The starting design is a nanobody that sits against a largely helical face of a bacterial TipAS antibiotic-recognition domain-containing protein.

Target: MTLQDSASEYLEQCRQALTVEQTKSLAETKNWSHVDKTRTHIDWDVLYKELTPLIDSSFPASPEVQAIITRHYSIASRFYLPSQKAYIGMALFYRDNPDMKVFHNAYHPKMVDFLSEAIFYYASRNL

Starting nanobody: QGQLVESGGGLVQPGGSLRLSCADAGDTSDVVELAWYRQAPGKERELVARILSDGSTNYADFVKGRFTISRDNAKSTLYLQMNSLKPEDTAMYYCARIVLGPNHRFYWGQGTRVTVSA

Numbering runs sequentially along each chain, not by an antibody scheme. CDR1 and CDR2 make many of the polar contacts, including salt bridges from Asp30 to target Lys37 and from Arg50 to target Asp45, while CDR3 lies among the target's aromatic side chains. All structures and effects on binding here are computational calls from a structure prediction model, not measurements. Each variant is built on and compared with the best design so far, the incumbent.

The mutant with tyrosine in place of Phe106 is expected to bind far less avidly. This CDR3 phenylalanine rests on target Asp99, Met100 and Phe103, and the variant cannot be placed reliably. The site may have no room for an added hydroxyl.

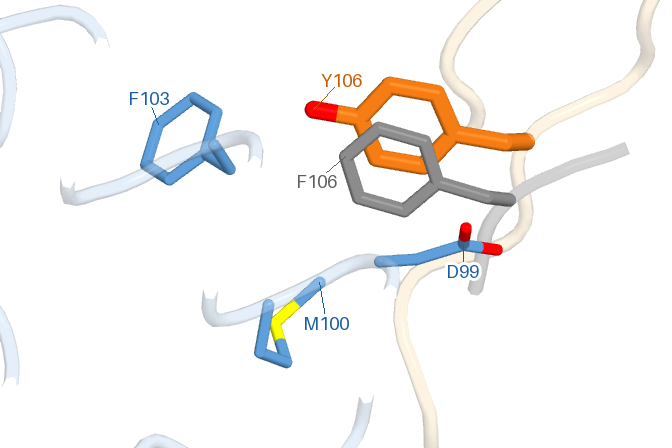
Tyrosine in place of Phe106 near target Asp99, Met100 and Phe103, with the old side chain gray, the new one orange and target residues blue. Each close-up shows one of several predicted models, with close polar atoms joined by dashes; the text counts only contacts that most of the models share.

With arginine in place of Phe106, the predicted effect is strongly unfavorable. Again no dependable binding mode emerges. Target Asp99 offers an opposite charge, but that presumably cannot repay the loss of a nonpolar ring against target Met100 and Phe103.

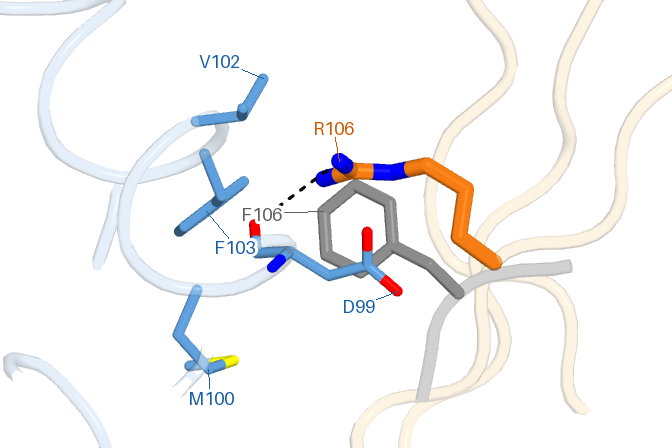
Arginine in place of Phe106, near target Asp99, Met100, Val102 and Phe103.

Grafting on histidine in place of Asn58, serine in place of Asn103 and lysine in place of Phe106 greatly loosens the modelled grip. The asparagines hydrogen-bond to target Lys49 and Gln22, respectively, while the new contacts are too uncertain to read. Losing Phe106 is a likely cause, though this variant does not isolate it.

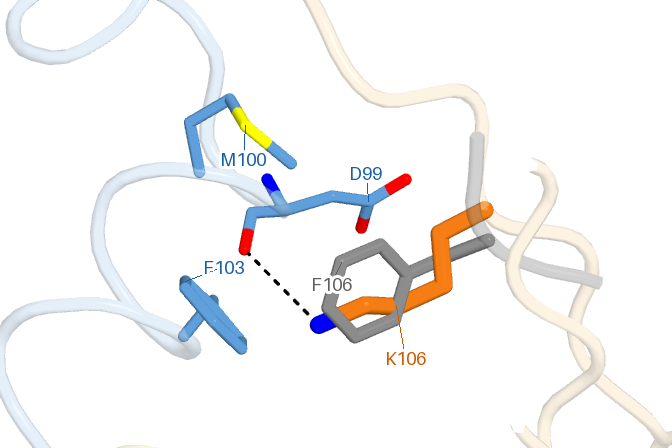
Lysine in place of Phe106, near target Asp99, Met100 and Phe103.

Isoleucine in place of Arg50, tyrosine in place of Ser53 and valine in place of Pro102 seem to cut predicted affinity sharply. The swaps remove the charge paired with target Asp45, the serine bonded to target Thr38 and the proline lying on target Trp32 and Phe79. Without a trustworthy pose, the blame cannot be divided.

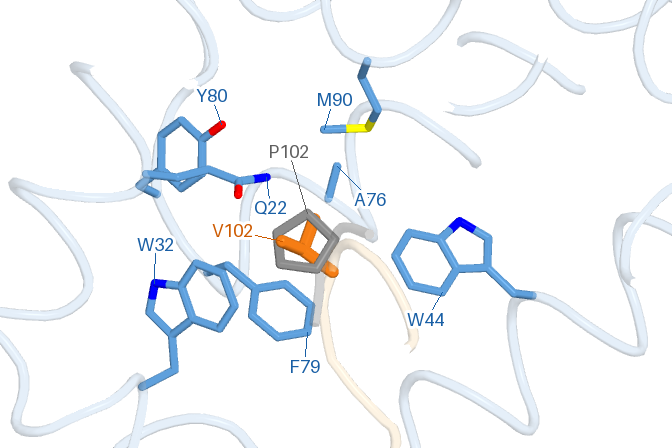
Valine in place of Pro102, near target Gln22, Trp32, Phe79 and Tyr80.

When threonine in place of Glu33, tyrosine in place of Asp54 and tyrosine in place of Phe106 are introduced, the computed complex is far weaker. In the incumbent, Glu33 hydrogen-bonds to target His41 and Asp54 leans on target Ile42. The variant's placement is unresolved, and since the swap at 106 is very costly alone, we learn little about the other two.

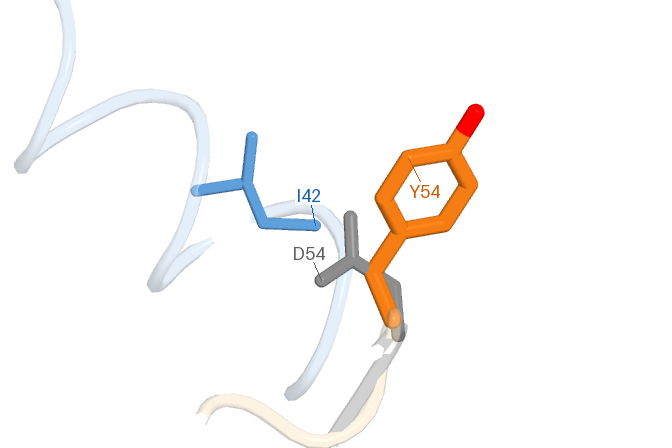
Tyrosine in place of Asp54 beside target Ile42, with the variant laid onto the earlier design's pose.

The mutant with glycine in place of Asn103 is predicted to bind about as well as the incumbent. The hydrogen bond to target Gln22 disappears, glycine only grazes target Phe93, and binder Ile98 leaves target Phe103. An exposed hydrogen bond often adds little because water can replace it, which may apply here.

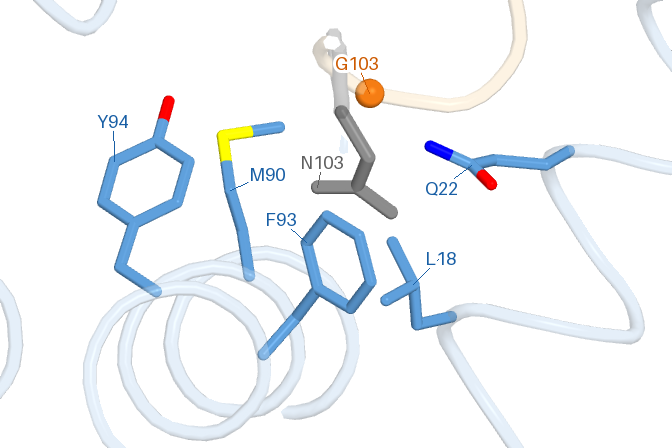
Glycine in place of Asn103, near target Gln22, Met90 and Phe93.

For histidine in place of Asn103, the computed effect is essentially null. Histidine reproduces both the hydrogen bond to target Gln22 and the contact with target Phe93.

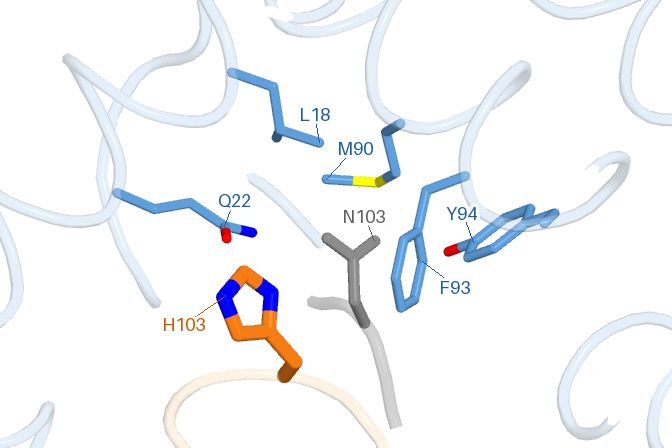
Histidine in place of Asn103, near target Gln22, Met90 and Phe93.

Putting phenylalanine in place of Asp30, alanine in place of Val32 and asparagine in place of Ser53 loosens the predicted grip severely. The new asparagine still bonds to target Thr38, and alanine still meets target His41. Target Lys37, however, loses its salt bridge and most of its packing against CDR1, and binder Ile98 leaves target Phe103. The stranded lysine is a plausible explanation.

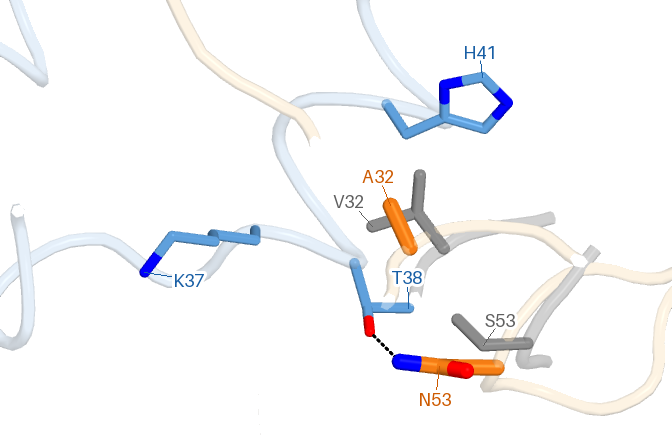
Alanine in place of Val32 and asparagine in place of Ser53, near target Lys37, Thr38 and His41.

Tyrosine in place of His104 seems to enhance modelled affinity, and this variant becomes the incumbent. Tyrosine keeps histidine's contacts with target Trp44, Met100 and Phe103, and also reaches target His41, resting against it and forming a hydrogen bond. A longer aromatic with a polar tip apparently suits this site, even though binder Ile98 loses touch with target Phe103.

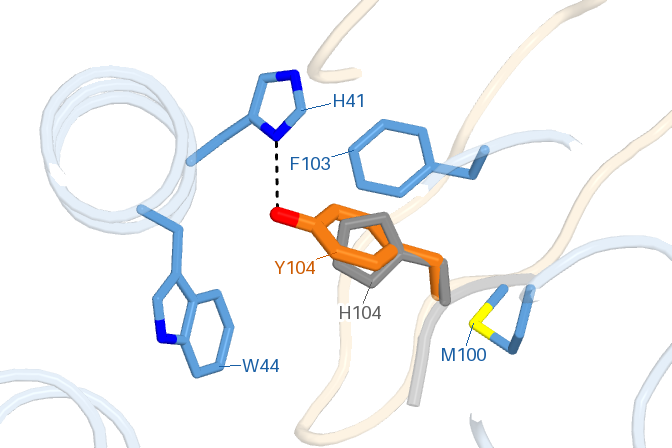
Tyrosine in place of His104, among target His41, Trp44, Met100 and Phe103.

When histidine is introduced in place of Arg50, the predicted complex is much weaker. This CDR2 arginine pairs with target Asp45 and hydrogen-bonds to target Tyr107, whereas histidine makes no consistent contact. It is probably too short and too seldom charged, and relieving arginine's repulsion with target Lys49 does not appear to compensate.

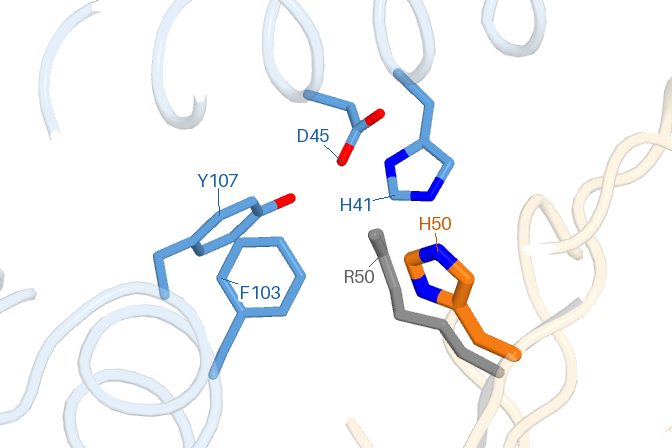
Histidine in place of Arg50, near target His41, Asp45 and Tyr107.

The mutant with leucine in place of Pro102, aspartate in place of Asn103 and histidine in place of Tyr104 is expected to bind less avidly. Leucine adds contacts with target Ala76 and Met90, but neither it nor aspartate retains target Gln22, and histidine gives up target His41 and Phe103. Undoing the tyrosine gain could explain the drop, so leucine's own worth stays open.

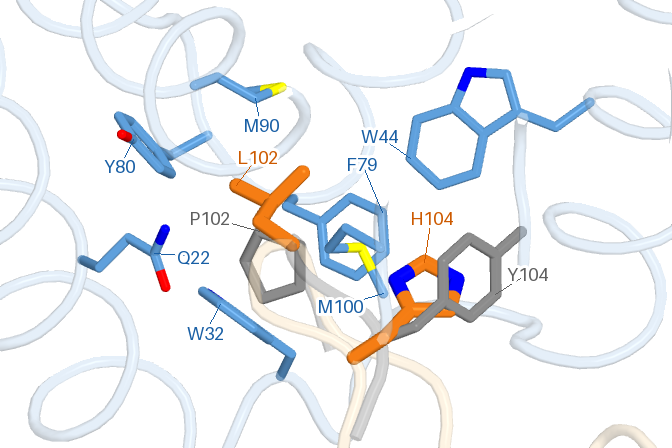
Leucine in place of Pro102 and histidine in place of Tyr104, near target Trp32, Trp44, Phe79 and Met100.

The computed effect of leucine in place of Val32, methionine in place of Asn58 and tryptophan in place of Tyr104 is heavily unfavorable. Leucine keeps valine's partners, while methionine trades a hydrogen bond to target Lys49 for packing against target Tyr107. Tryptophan holds the hydrophobic contacts but misses target His41, and binder Asn103 loses its bond to target Gln22. Added bulk seems a poor substitute for these polar contacts taken together.

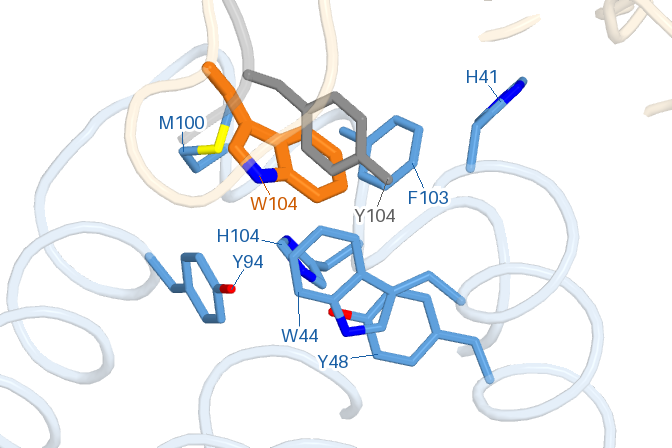
Tryptophan in place of Tyr104, among target His41, Trp44, Met100 and Phe103.

Grafting on aspartate in place of Asn58 leaves the modelled grip about unchanged, so the incumbent stays. The hydrogen bond to target Lys49 becomes a salt bridge, but the new negative charge also sits near target Asp45. Attraction and repulsion may cancel.

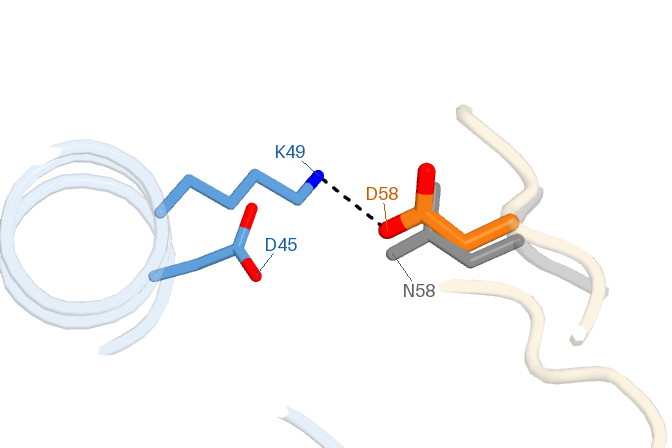
Aspartate in place of Asn58, near target Asp45 and Lys49.

Tyrosine in place of Leu100 appears to diminish predicted affinity. This CDR3 leucine nestles among target Lys37, Thr40, His41, Trp44 and Phe79, of which tyrosine retains only Lys37 and Phe79. A long, flat ring probably fits the hollow poorly.

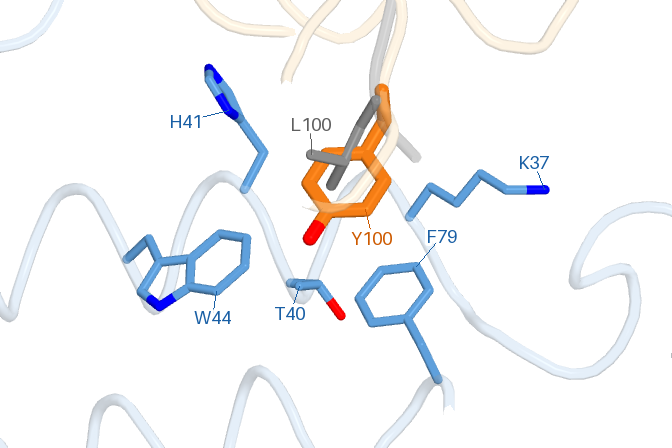
Tyrosine in place of Leu100, near target Lys37, Thr40, His41, Trp44 and Phe79.

When methionine goes in place of Leu100, the computed complex is hardly different, and leucine is kept. Methionine touches all the same target residues, suggesting that a flexible nonpolar chain of similar size can do the same job.

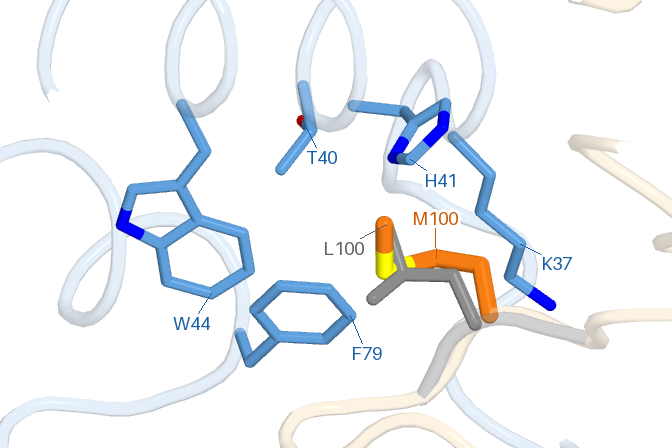
Methionine in place of Leu100, near target Lys37, Thr40, His41, Trp44 and Phe79.

The mutant with threonine in place of Arg105 is predicted to bind more avidly and becomes the incumbent. Neither residue at this CDR3 position touches the target consistently, so the contacts do not explain the gain.

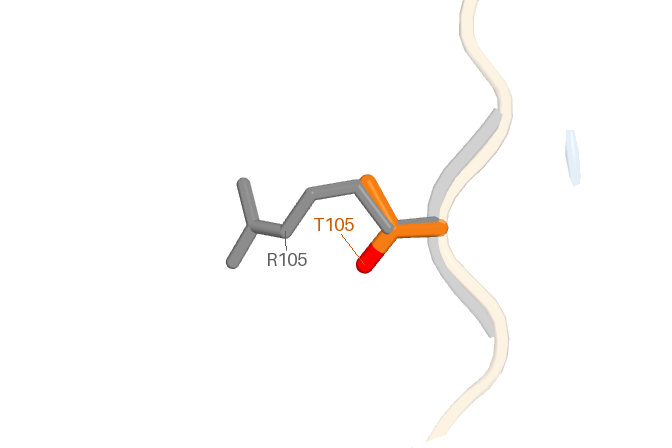
Threonine in place of Arg105, with no target residue close enough to draw.

For valine in place of Leu52, phenylalanine in place of Pro102 and leucine in place of Asn103, the predicted effect is favorable, and all three are carried forward. Valine keeps target His41 and adds target Ile42. Phenylalanine retains target Trp32, Phe79 and Tyr80 and extends to target Leu18, Ala76, Pro82 and Met90, while leucine lies on target Met90 and Phe93. Covering more hydrophobic surface plausibly outweighs the lost hydrogen bonds to target Gln22 and Thr38, though no single swap can take the credit.

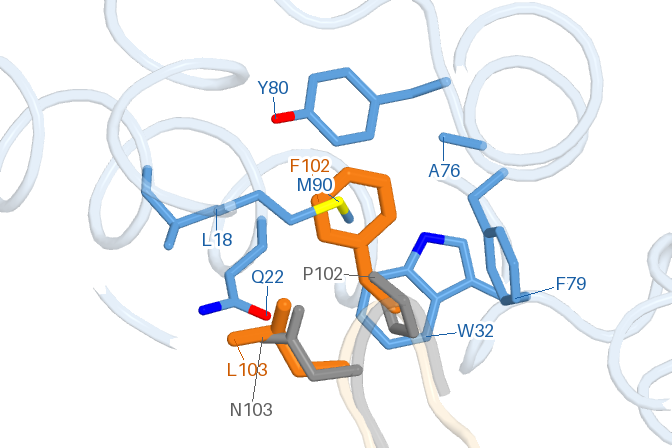
Phenylalanine in place of Pro102 and leucine in place of Asn103, near target Leu18, Trp32, Phe79, Tyr80 and Met90.

Grafting on tyrosine in place of Glu33 greatly loosens the computed grip. The glutamate hydrogen-bonds to target His41, whereas tyrosine settles on target Phe103. CDR1 appears to shift as well: binder Val31 meets target Lys37 and Thr38, while binder Asp30 and Val32 lose that lysine, salt bridge included.

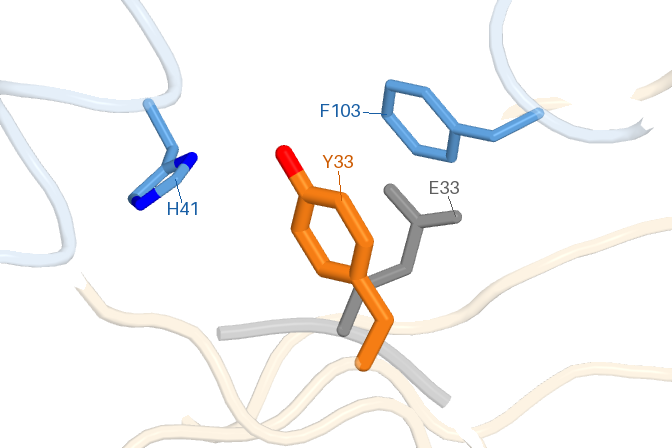
Tyrosine in place of Glu33, near target His41 and Phe103.

The best design overall carries Val52, Phe102, Leu103, Tyr104 and Thr105. Its interface is confidently modelled, and it is predicted to bind far better than the start.

Best design: QGQLVESGGGLVQPGGSLRLSCADAGDTSDVVELAWYRQAPGKERELVARIVSDGSTNYADFVKGRFTISRDNAKSTLYLQMNSLKPEDTAMYYCARIVLGFLYTFYWGQGTRVTVSA

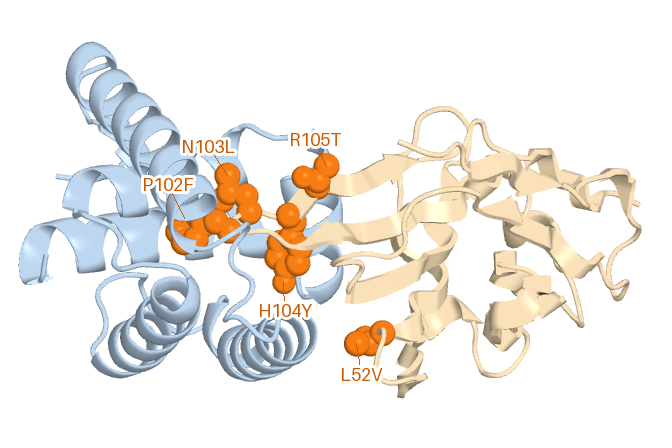
The whole final complex, with the target pale blue, the binder pale orange and side chains that differ from the start as orange spheres.

Against this target, the predictions favor a hydrophobic CDR3 shaped to fit. That means leucine or methionine at 100, tyrosine at 104 to reach target His41, and phenylalanine at 106 against target Met100 and Phe103. Binder Phe102 and Leu103, covering the patch around target Met90, are favored as a set with binder Val52. Threonine is preferred over arginine at 105, for reasons the contacts do not show.

Beside that core, the predictions favor keeping binder Arg50 paired with target Asp45, binder Glu33 with target His41, and probably binder Asp30 and Val32 with target Lys37. Binder position 58 accepts asparagine or aspartate, and 103 is tolerant. The swaps to avoid are tyrosine or a positive charge at 106, tyrosine at 33 or 100, and histidine at 50.